# Substitutions in a nanobody against a Jiangella protein

The starting design is a 121-residue nanobody (VHH) modelled against a helical surface and the neighboring loops of its target. That target is a peptidoglycan binding-like domain-containing protein from Jiangella, possibly just one domain of it.

Target sequence: MPEAVVVEVVPYPGPDVFGAGKVNDYVLLIGSALVLRGKKYRDLYKEGPSRSWSSTDQAAVKAFQEDQGWKGADADGIPGKQTWERLGLG

Starting nanobody: QVQLQESGGGLVQAGGSLRLSCTTSGFISSLTIISWFRQAPGEEREFVGAILVIVGITDYADSVKGRFTISRDNAKNTFYLQMNSLKTEDTAVYYCARRPASGPEDEPDVWGQGTQVTVSS

Co-folded model of the target and the binder:
């Protein structure tokens, strides 16, 4: 029987789970995805991603958004649905 | 407590292929990263590649990109490293490792015992 790779989708949870003071598994998930998207983002997470949102998460998300060609309000370091989908999560 | 065990290593000629397995005992959280590392004699342990378990996102070291592929078998709690177009420089002990779903560092907290891969010319 052929071996299958099952790729799950995690629907975008909305913006309320991100940002200063937020602690949850979605913050950990986006940081974990960023670490795997390239050395540029991995290097920002010197102590690894966590469940607690920090300026590191915002800087890494912003860098990713800029690398997608987005600017200004579209690259503010807060993940929207498009950021989530481009990371491969949703 | 999670334990990891590598298998599938051996002797292979350059240009050949080999598939390593990393069998997990215990629970693997969907928010964890499973990684492969390797270490040649006299060298430091080197990152080979990783998979984010829940969504299957992968990343690879430049030295193996295009030749090595990580996959998993959900039914058997097994992760694979498919190694193609092997070179003598791929000779090393290969380790699978886990970074926990939650933790303060981007370093594995569980390591397998390793499996030897030897690529002969």
């Amino acid at each position: 029987m052929p071996e299958a790779v099952v790729v799950e989708v995690v629907p975008y949870p909305g913006p309320d789970v991100f940002g200063a003071g937020k602690v949850n598994d979605y913050v950990l998930l986006i940081g974990s995805a960023l670490v795997l998207r390239g050395k540029k983002y991995r290097d920002l997470y010197k102590e690894g991603p966590s469940r607690s949102w920090s300026s590191t998460d915002q800087a890494a998300v912003k860098a990713f958004q800029e690398d997608q060609g987005w600017k200004g309000a579209d690259a503010d370091g807060i993940p929207g649905k498009q950021t989530w989908e481009r990371l491969g999560l949703g | 407590q999670v334990q990891l065990q590598e298998s599938g290593g051996g002797l292979v000629q350059a240009g050949g292929s080999l598939r390593l397995s990393c069998t997990t005992s215990g629970f693997i959280s969907s928010l964890t990263i499973i990684s492969w590392f390797r270490q040649a004699p006299g060298e430091e342990r080197e990152f080979v590649g990783a998979i984010l378990v829940i969504v299957g996102i992968t990343d690879y070291a430049d030295s193996v990109k295009g030749r090595f592929t990580i996959s998993r078998d959900n039914a058997k709690n097994t992760f694979y490293l498919q190694m193609n177009s092997l070179k003598t420089e791929d000779t090393a002990v290969y380790y699978c490792a886990r970074r926990p779903a939650s933790g303060p560092e981007d370093e594995p907290d569980v390591w397998g015992q390793g499996t030897q891969v030897t690529v002969s010319s």

Every pose and binding outcome here comes from structure prediction, and none has been measured. Residues are numbered sequentially along each chain, not by an antibody scheme.

CDR2 supplies much of the interface. Its L52 rests on target S32 and A33, V55 on L89, and I57 on L36 and G88. Binder I54 meets target E8 and V10, while D59 touches L36 and forms a salt bridge with R42. From CDR1, L31 lies against target D25 and L29, and I33 against L36. In CDR3, R99 hydrogen-bonds to target S32, and E105 shares a backbone hydrogen bond with target E47.

Each design is compared with the baseline, meaning the best design so far.

## I57T

Binder I57 sits against target L36 and G88. Can threonine take its place? Predicted binding is far weaker, and no reliable pose emerges. Threonine keeps the branched shape but is smaller and more polar, so it probably covers the target leucine poorly.

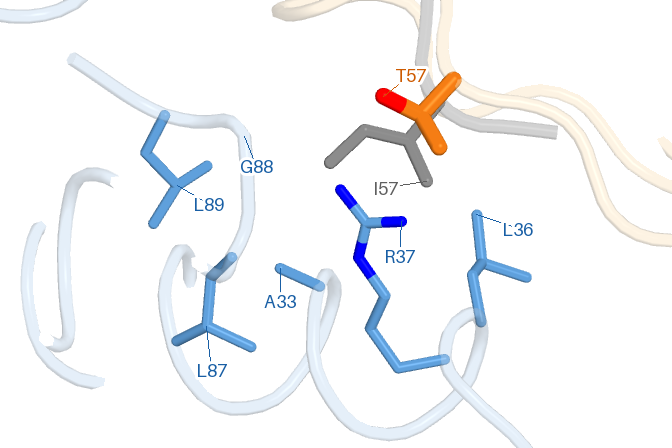
I57T laid onto the earlier pose, with the old side chain in gray, the new one in orange, and target residues including L36 and G88 in blue. Each close-up shows one of several predicted models, with close polar atoms joined by dashes; the text counts only contacts that most of the models share.

## I57H

What about histidine against the same target L36 and G88? This design underperforms badly in silico and cannot be placed with confidence. A flat, polar ring may be a poor match for a site that accommodates an aliphatic chain.

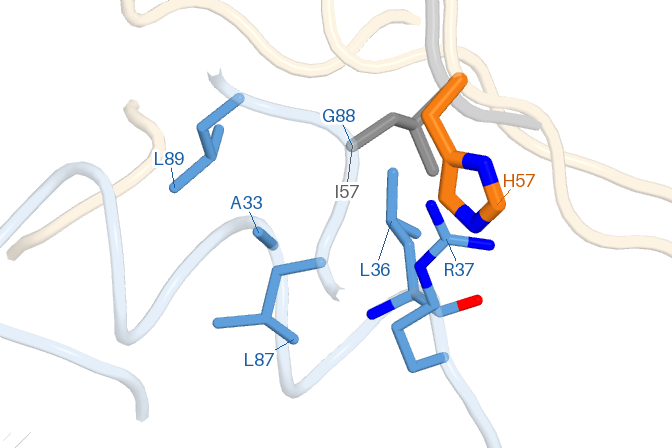
I57H laid onto the earlier pose, beside target L36, R37 and G88.

## I33P

In CDR1, I33 also touches target L36. What does proline do here? The predicted effect is strongly negative, leaving the pose uncertain. Proline restricts the backbone and removes its amide hydrogen, so it could disturb the local fold as well as the contact.

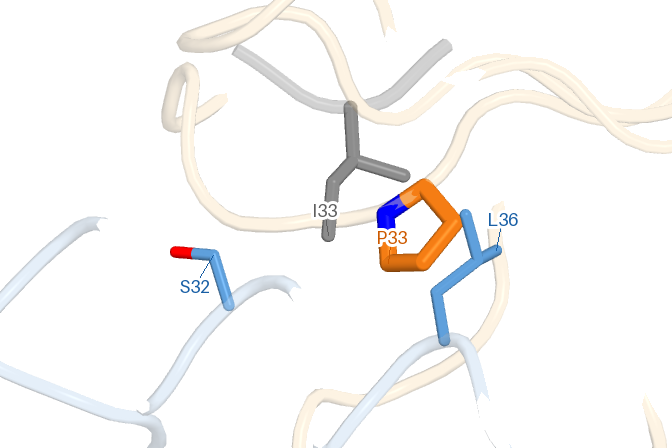
I33P with target S32 and L36.

## L52V

Binder L52 lies on the target helix at S32 and A33. How does the shorter valine fare? It is expected to reduce affinity sharply, and no dependable complex is predicted. Valine is still hydrophobic, which suggests that reach or branching matters here.

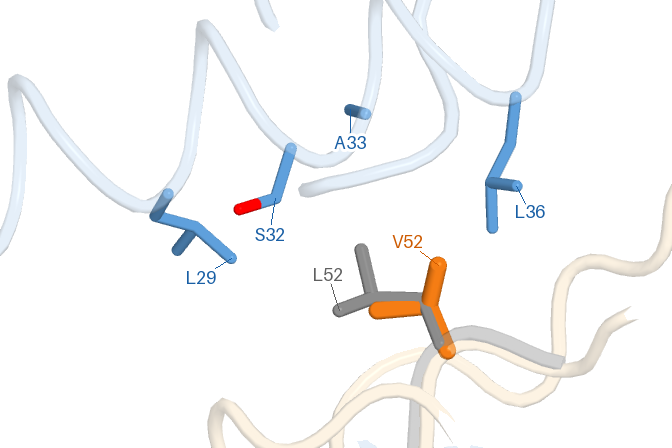
L52V laid onto the earlier pose, near target S32 and A33.

## I57W

Would a large tryptophan suit the spot where binder I57 meets target L36 and G88? It is computed to be highly unfavorable, with no convincing pose. Together with threonine and histidine, this suggests that the site needs a particular shape as well as nonpolar surface.

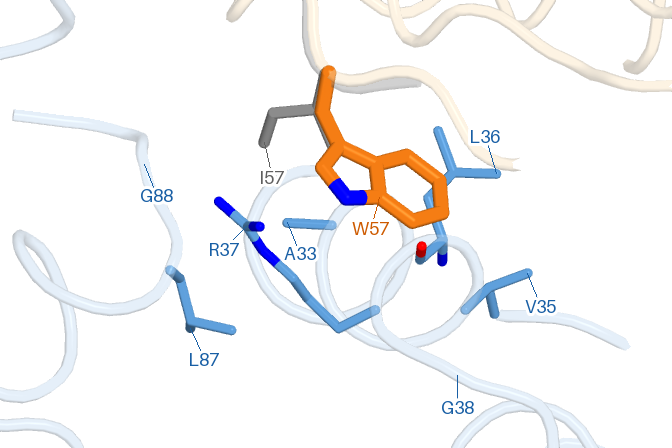
I57W laid onto the earlier pose, near target L36, R37 and G88.

## L31S

Binder L31 leans on target D25 and L29. What happens when it shrinks to serine? Predicted binding is weaker, and the nanobody's placement becomes uncertain. A likely cost is the loss of nonpolar contact with target L29.

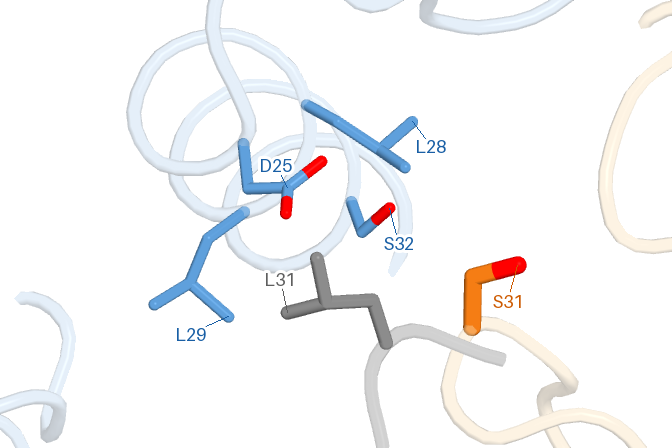
L31S with target D25, L28, L29 and S32.

## L52Y

Can tyrosine replace binder L52 over target S32 and A33? The predicted effect is strongly negative, again without a trustworthy pose, so the starting design remains the baseline. The ring may crowd the helix where valine falls short of it.

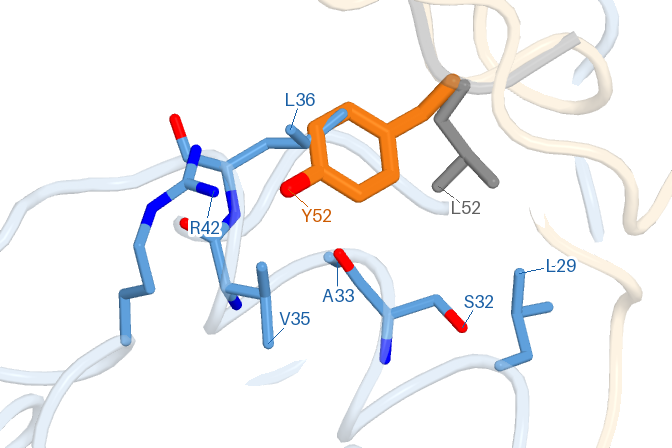
L52Y laid onto the earlier pose, near target S32, A33 and L36.

## I54L + D106T

Binder I54 touches target V10 and shares a backbone hydrogen bond with E8, while D106 in CDR3 only grazes target Y45 and G48. What comes of changing both? The pair is expected to enhance affinity and becomes the baseline.

L54 makes its backbone bond with target V7 instead, and nestles against V7, V10 and L29. T106 has no persistent contact, and target L89 passes from binder V55 to I57. Leucine may fit this hydrophobic patch better, but removing the aspartate's charge could also help, so neither substitution can take sole credit.

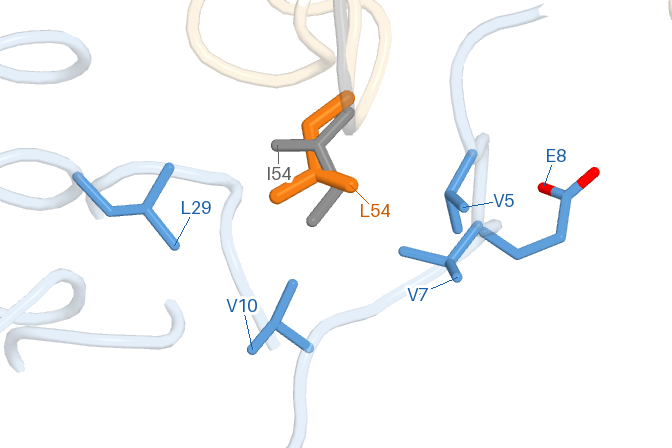
I54L with target V7, E8, V10 and L29.

## E105V

In this baseline, binder E105 no longer holds a consistent contact with the target. Does valine change the picture? The design outperforms the baseline in silico, and E105V is carried forward.

V105 settles against target V35 and R42, and binder G103 gains a backbone hydrogen bond with target P49. A compact nonpolar group plausibly suits V35 and the hydrocarbon stretch of the arginine, helping to seat CDR3.

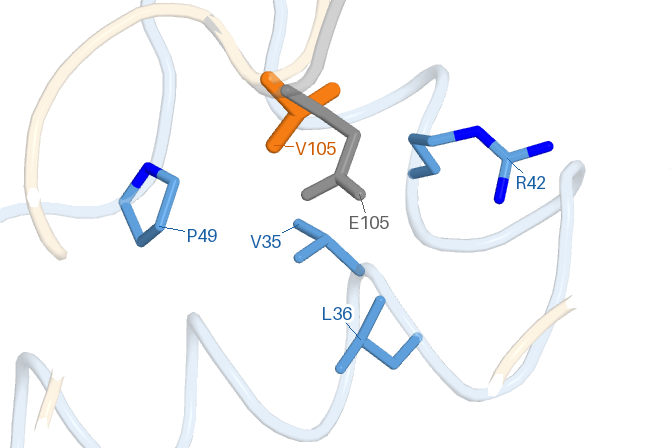
E105V with target V35, L36, R42 and P49.

## L54W

Binder L54 contacts target V7, V10 and L29, with a backbone bond to V7. Is there room for tryptophan? Predicted binding is much weaker, so leucine stays.

W54 touches target V10, D25 and L29 but loses V7. Binder V55 regains target L89, while F27, S30 and R72 lose their contacts with target P2, V5 and V6, respectively. The bulky ring seems to dislodge the target's N-terminal stretch.

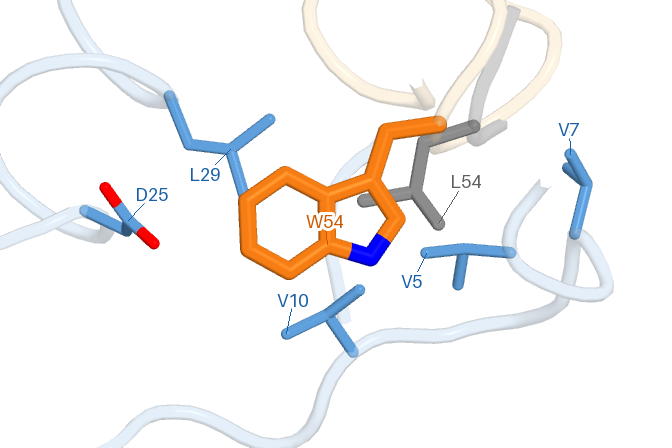
L54W with target V7, V10, D25 and L29.

## G103A

Binder G103 is hydrogen-bonded to the backbone of target P49. What does adding a methyl group do? The substitution is computed to be unfavorable and is not kept.

A103 loses that bond and merely brushes target G48. Binder S30 and L31 also lose contacts, although L52 and V55 gain some. The loop may need glycine's flexibility or small size to approach P49.

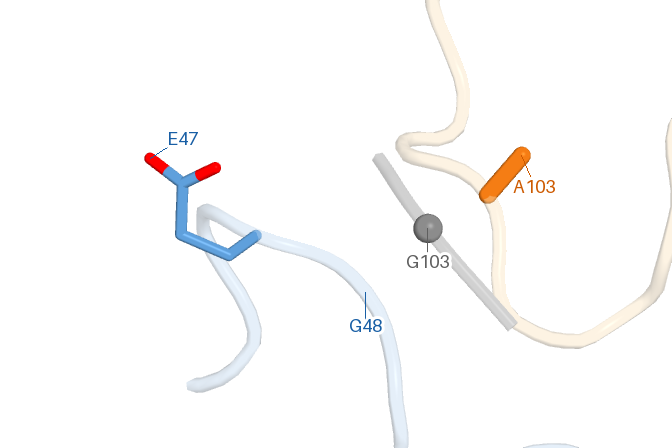
G103A with target E47 and G48.

## I57E

How does a charged glutamate fare in place of binder I57, against target L36 and G88? It is expected to reduce affinity greatly, and no reliable pose is found. Target R37 is nearby, but any attraction is probably outweighed by the cost of putting a charge on nonpolar surface. Isoleucine stays.

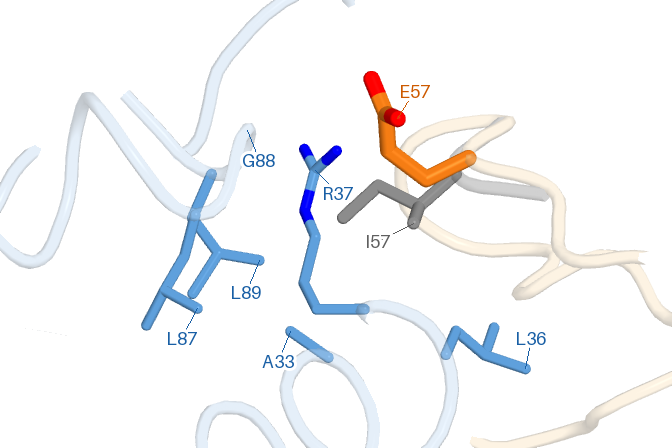
I57E laid onto the earlier pose, beside target L36, R37 and G88.

## P108Y

P108 in CDR3 makes no lasting contact with the target. Does tyrosine make a difference there? The predicted effect is positive, and this design becomes the baseline.

Y108 has no lasting contact either. Elsewhere, binder S102 picks up target L28 and V55 picks up L89, while binder S30, I33 and P104 lose contacts. Replacing proline may let CDR3 settle differently, though the contacts give no direct explanation.

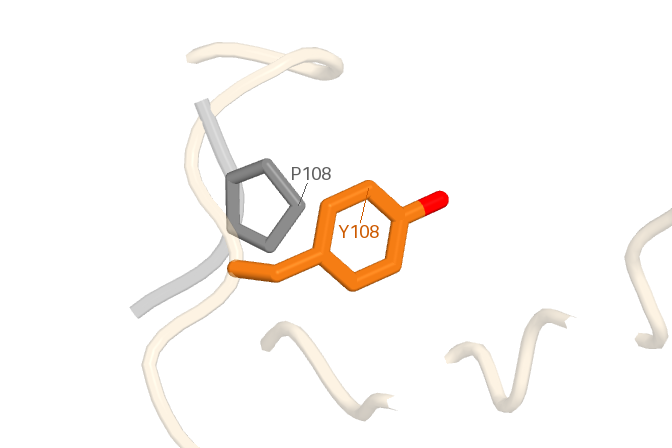
P108Y, with no target residue close enough to be drawn.

## A101T

Binder A101 rests on target L28. How does the larger threonine compare? It underperforms in silico, and alanine is retained.

T101 still touches L28, but binder S102 no longer does, and G103 loses its bond to target P49. Binder I33, L52 and R99 gain contacts, apparently without making up the difference. A branched side chain may shift the loop out of position.

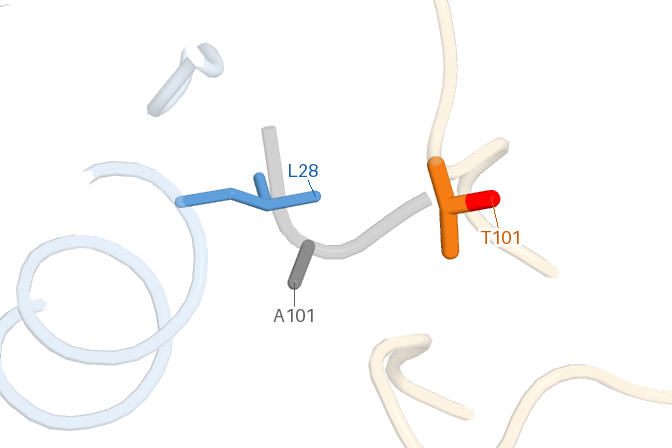
A101T beside target L28, with the old binder laid onto the new pose.

## I28T

The binder's own I28, in CDR1, has no stable contact with the target. What follows from making it threonine? Predicted binding is stronger, and I28T joins the baseline. T28 has no stable contact either, so the contacts leave this gain unexplained.

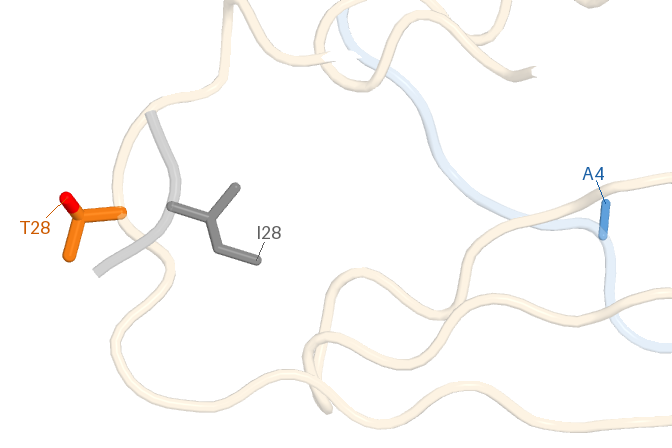
I28T with target A4.

## A101V

Would valine, shaped like threonine but nonpolar, suit the place where binder A101 meets target L28? It is computed to be unfavorable, so alanine stays. V101 reaches target S32 as well as L28, showing that extra contact need not help. Both replacements branch close to the backbone, which points to size or shape as the problem more than polarity.

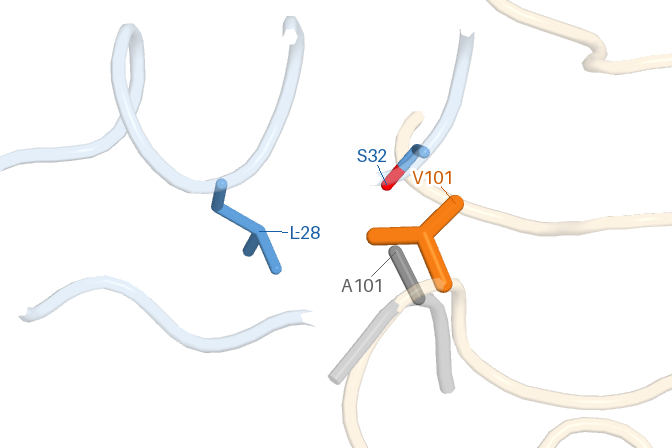
A101V with target L28 and S32.

## I28T + I54L + E105V + D106T + P108Y

The best design overall carries these five substitutions. It far outperforms the starting nanobody in silico, and its interface is predicted with confidence.

Final nanobody: QVQLQESGGGLVQAGGSLRLSCTTSGFTSSLTIISWFRQAPGEEREFVGAILVLVGITDYADSVKGRFTISRDNAKNTFYLQMNSLKTEDTAVYYCARRPASGPVTEYDVWGQGTQVTVSS

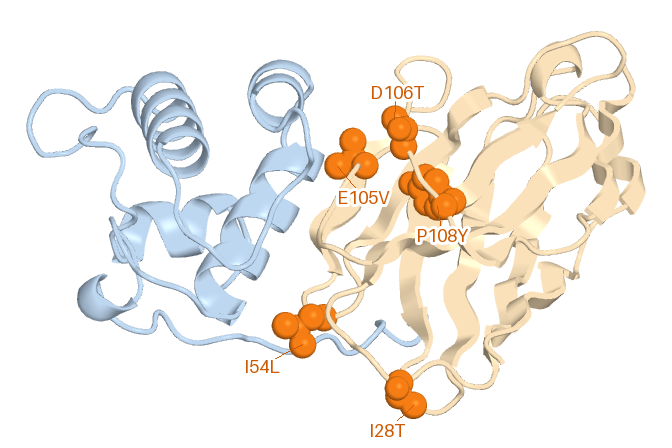
The whole final complex, with the target in pale blue, the binder in pale orange, and side chains that differ from the start as orange spheres.

## What this target wants from a binder

The predictions favor medium-sized aliphatic side chains across the target's helical face and adjoining loops. CDR2 carries much of that interface: I57 covers target A33, L36, G88 and L89, L52 rests on S32, V55 on L89, and L54 on V10 and L29. In CDR1, leucine is preferred to serine at position 31, beside target D25. Binder D59 keeps its salt bridge with target R42, though no substitution tests its importance.

In CDR3, the models favor a small alanine at 101 against target L28, glycine at 103 for the backbone bond to P49, and valine at 105 against V35 and R42. Threonine at binder position 28 and tyrosine at 108 also improve predicted binding, without steady contacts of their own.

On the binder, the predictions argue against polar, charged or aromatic replacements at 57, a shorter or much larger side chain at 52, tryptophan at 54, proline at 33, and added bulk at 101 or 103. Where the nanobody lies close to this target, they favor a side chain that fits over one that simply offers more hydrophobic surface.